The target, a GIY-YIG domain-containing protein from Spirochaeta thermophila: MLAWYTWRPVDGIPSHRLPDTPSVYRLRLVDGTGRPVPIPRFLGIDEEGILHVGRARSIRRRLLRFHEALRRRRARHAEGKLAFFLLKNVEAFARRIEEGEWAIQYTYVCLTSPSEAKRQEEWLLKCYFKRYGELPPLNRELPHGMVRWQDLSCEGEERAQ

The starting design, a 67-residue minibinder: MNPLDITREEFFDYYKGLGAEKSYSEEEKDKIFSRYIKNKKENLKTEEDQELALLGFEFRKLQKKLQ

In silico complex, binder last:
């Protein structure tokens, strides 16, 4: 069970005093009242509005880079910058962010090692895929090699009888 | 392909391309595709819903362009 921090706006990242630790993290889409925006997926609706699940060797550095790329609207290189670049280039999405109709929030869990962050990322993405038939919109592909499908136990999915 | 109006064959080609490792029987494929069609009918009614559903396709399309 992961102990997620409270969701916080990405706009405030520079002032949030993030730790220099390995982490798994999530980005979500919220509306102007702070409620998650439901995102239709192939096999259901993601009512939590999850945009991305990622891992970091340092959550501080990863989220500062994310904030900088988003604020400058310049995501020229590097893996994290690509996600921010594409948010900039999806016209309707970017317009709603700029107008305050939508906002992006983040949360994370500090972990003991980069290997554990990779494992938890894979677990979260495989559970998401099992539930919805696809990844969060801003993820490229399923990670593999650390979490076997037969070992996966996702909350709520085992309730199907 | 048009992600809002795809064939069963196109759906499973895309689904596999996301990294799904599991091989599905024809019966399992029918169940999954029927669930997709039902969800599309129920949940993609507005332009906003459709834009959100396409966000992942736009992201992946732009990533290929940037490489």
């Amino acid at each position: 069970m992961l102990a997620w921090y409270t969701w916080r706006p990405v706009d405030g990242i520079p002032s949030h005093r993030l730790p220099d630790t390995p982490s798994v993290y999530r980005l979500r889409l919220v509306d102007g009242t702070g409620r998650p925006v439901p995102i239709p997926r192939f096999l259901g609706i993601d009512e939590e509005g999850i945009l991305h699940v990622g891992r970091a060797r340092s959550i501080r550095r990863r989220l500062l880079r994310f904030h900088e790329a988003l604020r400058r609207r310049r995501a020229r290189h590097a893996e994290g910058k690509l996600a921010f670049f594409l948010l900039k280039n999806v016209e309707a999405f970017a317009r709603r962010i700029e107008e305050g109709e939508w906002a992006i929030q983040y949360t994370y869990v500090c972990l003991t090692s980069p290997s554990e962050a990779k494992r938890q990322e894979e677990w979260l993405l495989k559970c998401y895929f099992k539930r919805y038939g696809e990844l969060p919109p801003l993820n490229r592909e399923l990670p593999h090699g650390m979490v076997r499908w037969q070992d996966l136990s996702c909350e709520g999915e085992e309730r199907a009888q | 392909m048009n992600p809002l109006d795809i064939t069963r064959e196109e759906f499973f080609d895309y689904y596999k391309g996301l990294g799904a490792e599991k091989s599905y029987s024809e019966e399992e494929k029918d169940k999954i595709f029927s669930r997709y069609i039902k969800n599309k009918k129920e949940n993609l009614k507005t332009e906003e819903d459709q834009e959100l559903a396409l966000l992942g396709f736009e992201f992946r399309k732009l990533q290929k362009k940037l490489q």

The binder's three helices covered a site built largely from target loops, one running through Pro40, Arg41, Phe42, Leu43, Gly44 and Ile45, another from Gly133 to Leu142. Nearby, target Val90, Phe93, Trp102 and Phe129 offered hydrophobic surface, and Arg96 a positive charge. Nothing was measured; all structures and outcomes here were computed predictions. Each trial made swaps in the best binder so far, called the reference, and was compared with it.

Trial 1 changed leucine 52 to tyrosine in helix 3, where the leucine rested against target Trp102. The swap was predicted to be highly detrimental to binding. The variant could not be placed on the target with confidence, so its contacts were unknown. Possibly the space beside Trp102 was too small for a rigid ring with a polar tip.

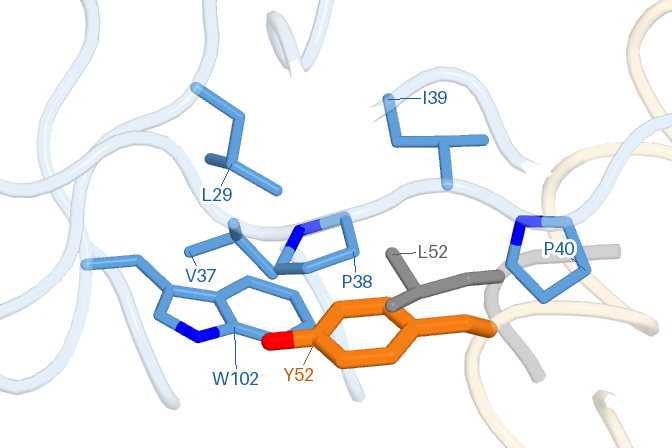
Leucine 52 to tyrosine, laid onto the reference pose, with the old side chain gray, the new one orange, and target residues including Ile39, Pro40 and Trp102 blue. In every panel, a dashed line is a polar contact in that particular model; only those that persist from model to model count as bonds in the text.

Trial 2 changed alanine 53 to glutamine, also in helix 3. The alanine only grazed target Pro40 and Arg41. Carrying glutamine, the binder was impaired in predicted binding. Again no reliable placement emerged; a flexible, polar amide may have been a poor partner for the proline ring.

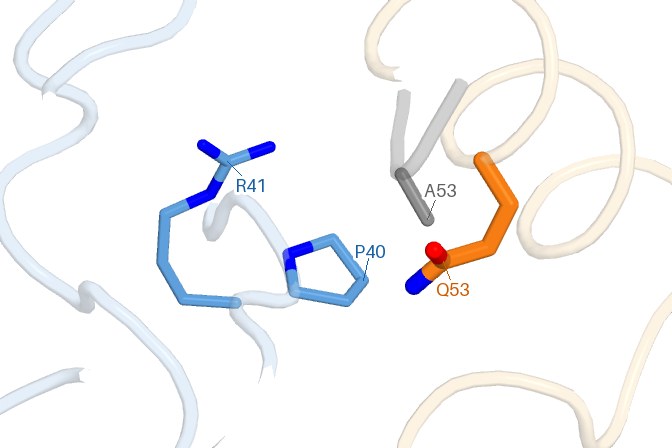
Alanine 53 to glutamine, laid onto the reference pose beside target Pro40 and Arg41.

Trial 3 changed alanine 20 to glutamine in the loop after helix 1, where the alanine lay against target Phe129. Predicted affinity went down. Gln20 kept Phe129, reached target Arg148, and hydrogen-bonded to the backbone there and at Val147. However, binder Tyr15 left Phe129, and binder Arg35 and Asn39 lost backbone bonds to target Leu43 and Phe42, respectively. The longer side chain may have won its contacts at the expense of better ones.

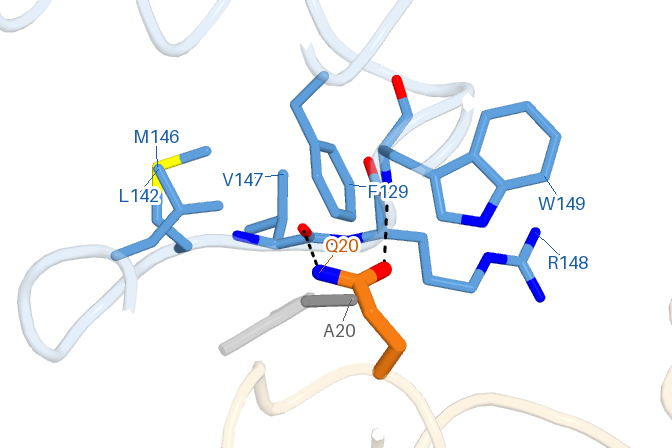
Alanine 20 to glutamine, with target residues including Phe129, Val147 and Arg148.

Trial 4 changed asparagine 39 to threonine in helix 2. The asparagine hydrogen-bonded to the backbone of target Phe42 and Leu43. In the prediction, the change seemed to hurt. Thr39 touched target Leu43 and Gly44 without those bonds, and the binder shifted, losing contacts with target Pro40, Trp102 and Phe129 and bringing its Arg60 near the like charge of target Arg41. Threonine was probably too short to replace the amide as an anchor.

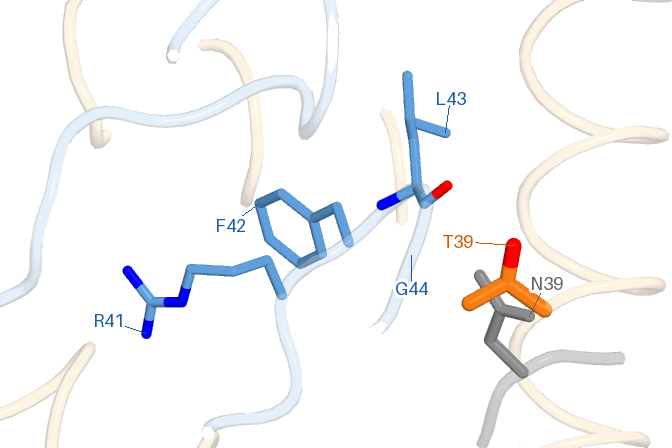
Asparagine 39 to threonine, with target Arg41, Phe42, Leu43 and Gly44.

Trial 5 changed alanine 20 to serine and isoleucine 37 to leucine. Ala20 leaned on target Phe129, while Ile37, in helix 2, had no lasting contact with the target. The variant's affinity was estimated to be higher than that of the reference, and both swaps were carried forward. Ser20 only brushed Phe129, and Leu37 stayed out of the interface. Binder Asp49 gained target Pro40, while binder Glu48 lost its salt bridge to target Arg96. These contacts did not explain the gain, and neither swap could be credited alone.

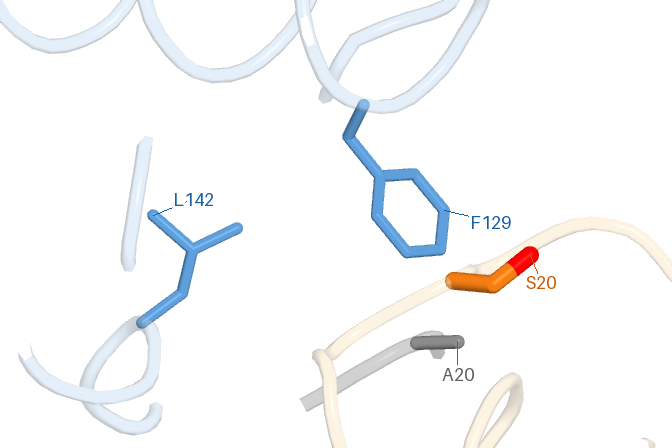
Alanine 20 to serine, with target Phe129 and Leu142.

Trial 6 changed alanine 53 to glycine, removing the methyl group that skimmed target Pro40 and Arg41. Relative to the reference, the swap was computed to be detrimental to binding. The Gly53 backbone hydrogen-bonded to Arg41, but binder Ile32 and Leu52 came away from target Leu43 and Pro40, respectively. Glycine offers no side chain for packing and may also have loosened the helix.

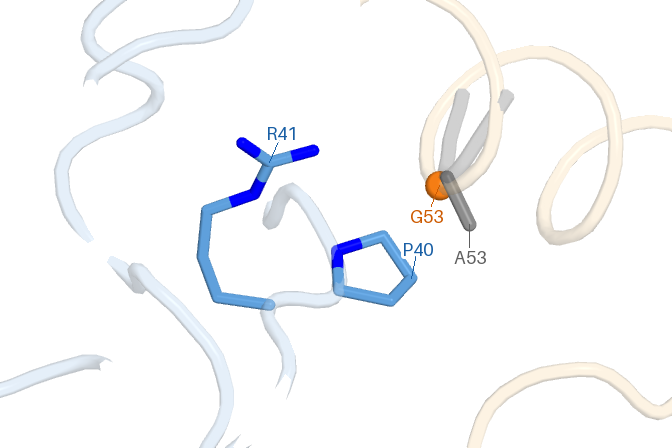
Alanine 53 to glycine, with target Pro40 and Arg41.

Trial 7 changed arginine 35 to isoleucine in helix 2. The arginine lay along target Leu43 and hydrogen-bonded to its backbone. With isoleucine, the binder was impaired in modelled binding. Ile35 hardly reached Leu43, and binder Ile32 lost it too, while contacts around helix 1 rearranged. A short, branched side chain apparently could not match arginine's reach.

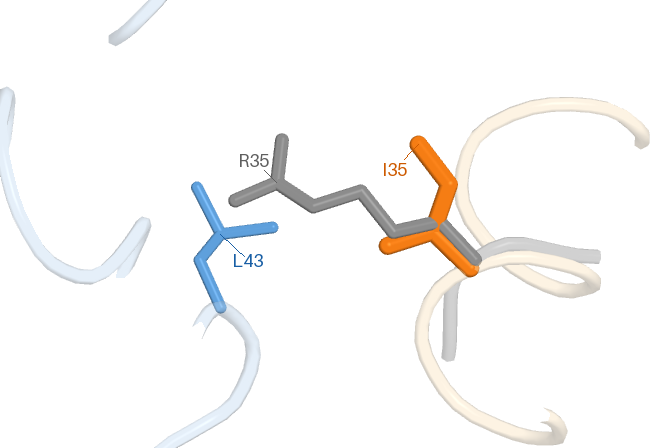
Arginine 35 to isoleucine beside target Leu43, with the old binder laid onto the new pose.

Trial 8 changed glycine 19 to arginine and leucine 44 to isoleucine, both in loops. Gly19 had no consistent partner, and Leu44 touched target Pro40. Predicted affinity fell. Arg19 formed a salt bridge with target Glu141, Ile44 kept Pro40, and binder Glu48 regained target Arg96. Against that, binder Arg35 lost its bond to target Leu43, and binder Asp49 left Pro40. The added salt bridges were not enough, perhaps because one of the swaps strained its loop.

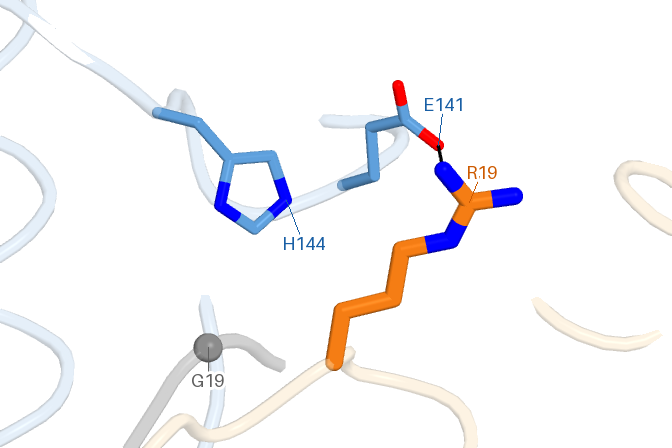
Glycine 19 to arginine, with target Glu141 and His144.

Trial 9 changed asparagine 43 to arginine in helix 2 and phenylalanine 59 to histidine in helix 3. Asn43 met target Ile45, and Phe59 sat among target Leu82, Phe85, Leu138 and Asn139. The pair seemed to hurt predicted binding. Arg43 still met Ile45; His59 hydrogen-bonded to the backbone of target Pro137 but lost Leu82. A smaller, more polar ring may have suited this hydrophobic patch less, though the swaps were not separated.

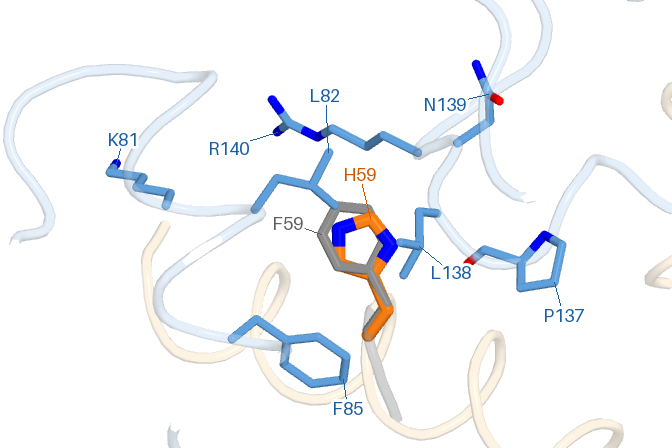
Phenylalanine 59 to histidine, with target residues including Leu82, Phe85, Pro137 and Leu138.

Trial 10 changed tyrosine 15 to asparagine in helix 1 and leucine 66 to tryptophan at the end of helix 3. Tyr15 contacted target Phe129 and Gly133, and Leu66 contacted target Lys81. Affinity was estimated to be close to that of the reference, and neither swap was kept. Asn15 made only glancing contacts, while Trp66 stayed on Lys81. Either the tyrosine ring contributed little or the swaps offset each other.

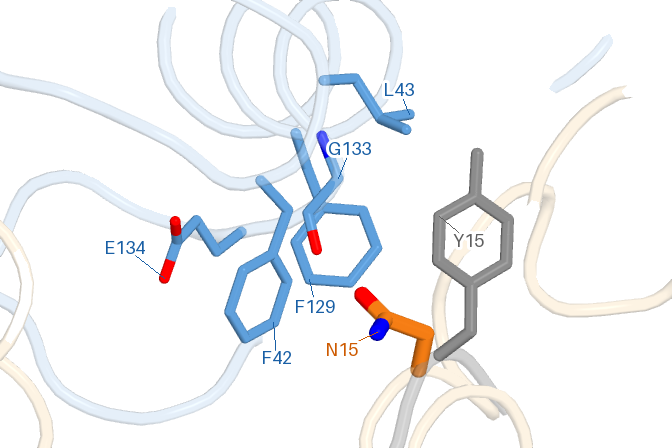
Tyrosine 15 to asparagine, with target Phe42, Phe129, Gly133 and Glu134.

Trial 11 changed leucine 18 to phenylalanine in helix 1, where the leucine touched target Phe129, Glu134, Leu135 and Glu141. The swap was predicted to be roughly neutral for binding, and the reference stood. Phe18 kept Phe129 and Leu135 and exchanged the glutamates for target Trp149, apparently an even trade.

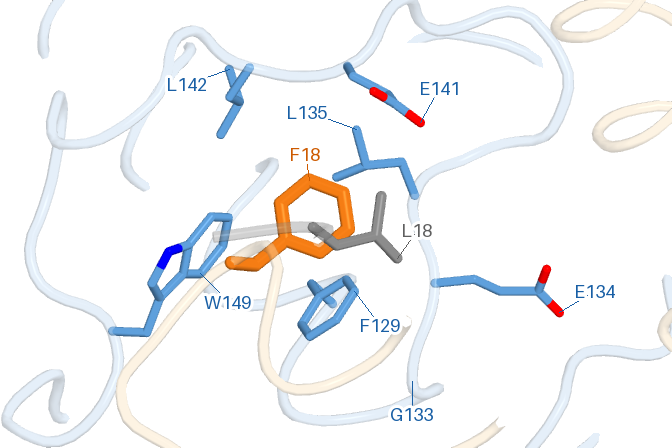
Leucine 18 to phenylalanine, with target residues including Phe129, Leu135 and Trp149.

Trial 12 changed asparagine 43 to tyrosine and leucine 66 to aspartate. The old residues rested on target Ile45 and Lys81, respectively. Carrying both, the binder was expected to bind less well than the reference. Tyr43 lay against target Gly44 and Ile45 and bonded to the backbone of Arg41 and Gly44. Asp66 made no stable contact, despite a charge that could have paired with Lys81, and binder Ile32 left target Leu43. Lost hydrophobic contact may have outweighed the new bonds, but either swap could have been responsible.

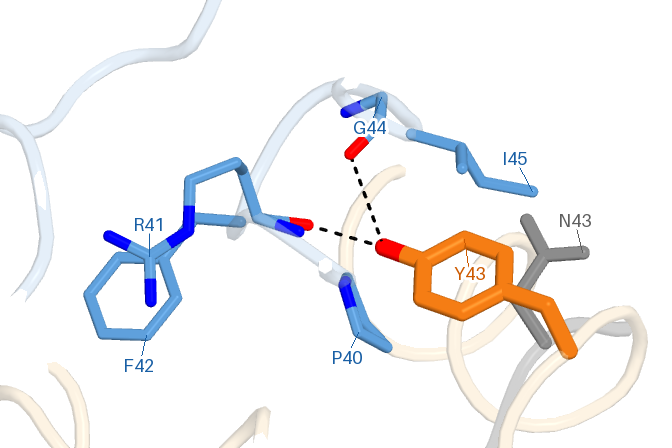
Asparagine 43 to tyrosine, with target residues including Arg41, Gly44 and Ile45.

Trial 13 changed leucine 55 to phenylalanine in helix 3. The leucine nestled among target Phe85, Val90, Phe93, Pro137 and Leu138. Predicted affinity went down. Phe55 reached target Leu51 but gave up Phe85, Pro137 and Leu138, and binder Glu48 left target Trp102. In this reference, the ring seemed unable to span the pocket as leucine had.

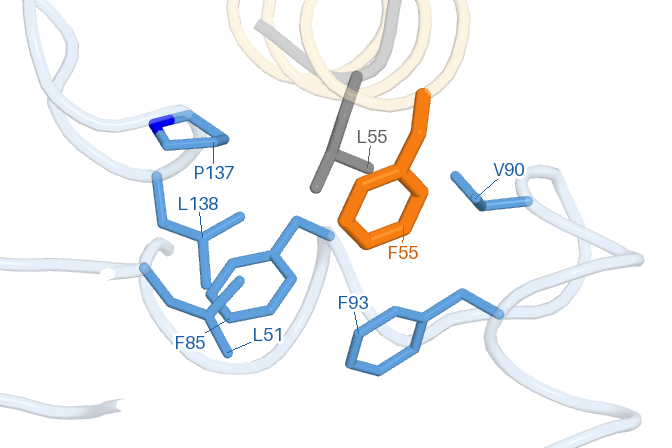
Leucine 55 to phenylalanine, with target Leu51, Phe85, Val90, Phe93, Pro137 and Leu138.

Trial 14 changed asparagine 39 to glycine. In the current reference, the asparagine bonded to the backbone of target Arg41 and Phe42 and touched Gly44. The change seemed to hurt predicted binding severely, and no trustworthy bound arrangement was found. Together with the threonine result, this suggested that the amide held the binder in register with the target loop, although glycine may also have weakened helix 2.

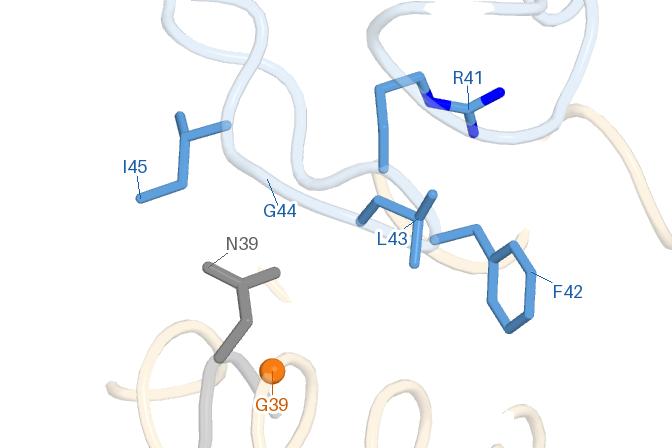
Asparagine 39 to glycine, with the target stretch from Arg41 to Ile45.

Trial 15 changed arginine 35 to tryptophan and leucine 55 to valine. Arg35 held target Leu43, and Leu55 filled the pocket around target Phe93 and Pro137. Affinity was estimated to be lower than that of the reference. The binder took a different pose, with Trp35 against target Lys126, Phe129, Met146, Trp149 and Gln150, and Val55 without a steady partner. Disturbing both anchors together probably cost it the original fit.

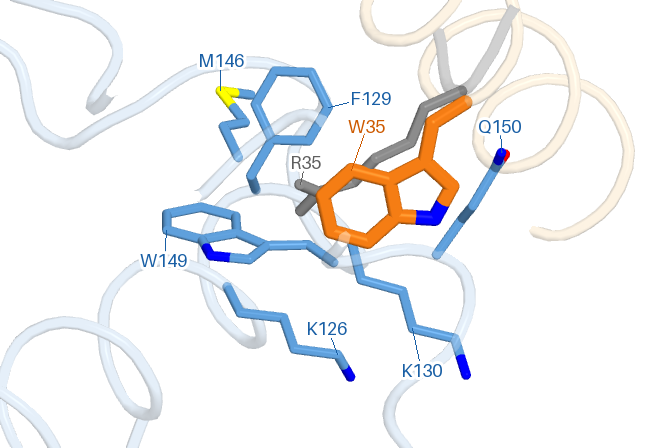
Arginine 35 to tryptophan near target residues including Phe129, Met146 and Trp149, with the old binder laid onto the new pose.

Trial 16 changed alanine 53 to phenylalanine, where the alanine made only slight contact with target Pro40 and Arg41. The swap was predicted to be beneficial for binding and joined the reference. Phe53 lay against Pro40, Arg41 and Phe42 of the target, and binder Glu48 recovered its salt bridge to target Arg96, though helix 1 lost contact with target Gly133 and Leu135. The ring likely filled a gap that alanine and glycine left open and that polar glutamine did not suit.

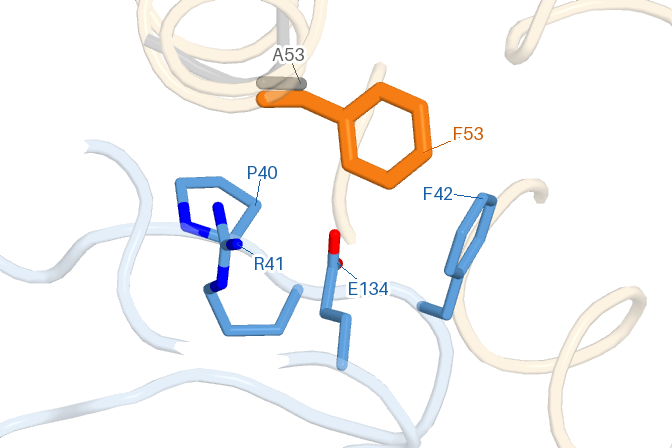
Alanine 53 to phenylalanine, with target Pro40, Arg41, Phe42 and Glu134.

Trial 17 changed tyrosine 15 to isoleucine. The tyrosine now touched target Phe42 and Glu134. Carrying isoleucine, the binder was improved in predicted binding and became the reference. Ile15 contacted both Phe42 and Phe129 of the target, and binder Ser20 settled onto Phe129. Binder Glu48 also moved clear of the like charge of target Glu101, while contacts with target Arg131 and Asn89 were lost. A compact hydrophobic side chain probably fitted between the phenylalanines better than tyrosine or the earlier asparagine.

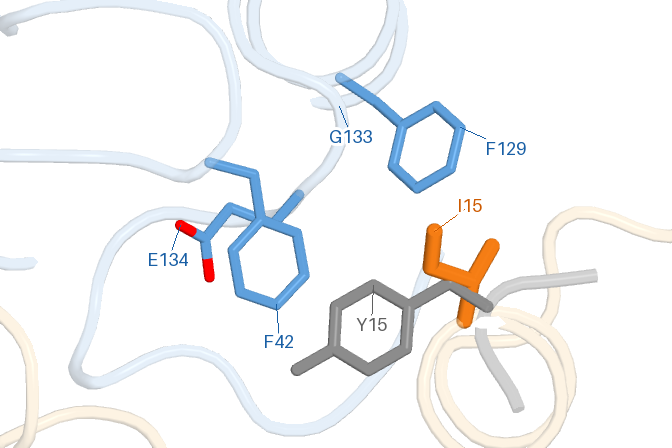
Tyrosine 15 to isoleucine, with target Phe42, Phe129, Gly133 and Glu134.

Trial 18 changed leucine 55 to phenylalanine again, now alongside binder Ile15 and Phe53. The leucine still touched target Phe85, Val90, Phe93, Pro137 and Leu138. Predicted affinity stayed about the same, and leucine was retained. This time Phe55 kept Pro137 and Leu138 as well as Phe93 and added target Leu86, while binder Leu52 gained target Pro40. Holding both sides of the pocket may explain why a swap that was costly in trial 13 was tolerated here.

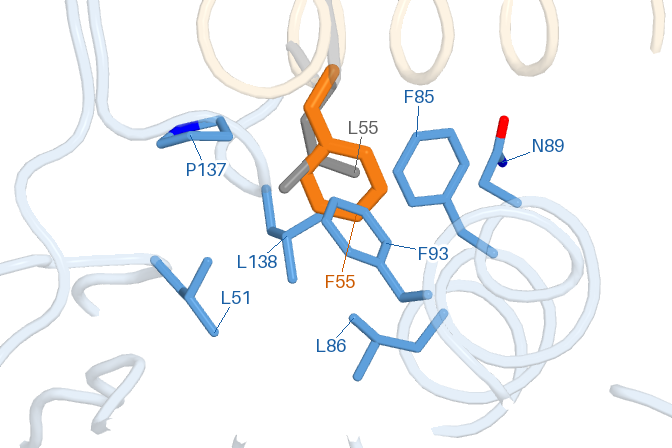
Leucine 55 to phenylalanine, with target residues including Leu86, Phe93, Pro137 and Leu138.

The best design overall came from trial 17. It carried tyrosine 15 to isoleucine, alanine 20 to serine, isoleucine 37 to leucine and alanine 53 to phenylalanine. It was predicted to be far better than the start, with a confidently modelled interface.

Its sequence: MNPLDITREEFFDYIKGLGSEKSYSEEEKDKIFSRYLKNKKENLKTEEDQELFLLGFEFRKLQKKLQ

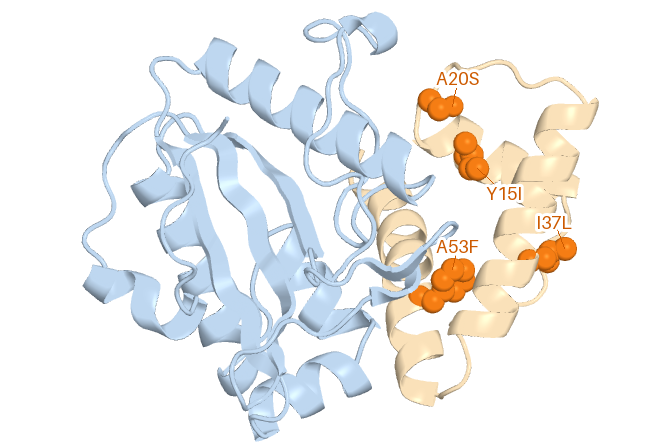
The whole final complex, with the target pale blue, the binder pale orange, and side chains that differ from the start as orange spheres.

The predictions favored a binder that surrounded the target's Pro40 to Ile45 loop with hydrophobic side chains and hydrogen-bonded to its backbone. Binder Phe11, Tyr14, Tyr36 and Phe57, none of them varied, gathered around target Phe42. Single swaps supported adding an aromatic ring at binder position 53 and a compact hydrophobic residue at 15. Along the same target loop, the predictions favored keeping the amide of binder Asn39 and the long side chain of Arg35.

Elsewhere on the binder, they favored leucine at 52 against target Trp102, and leucine at 55 in the pocket by target Phe93, where phenylalanine was at best tolerated. Phenylalanine at binder position 59 and serine at 20 had support only from paired swaps, while position 18 accepted leucine or phenylalanine against target Phe129. They argued against tyrosine at 52, glycine or threonine at 39, glycine or glutamine at 53, isoleucine at 35 and glutamine at 20. New hydrogen bonds or salt bridges repeatedly failed to raise predicted affinity when existing packing or backbone bonds were lost along the way.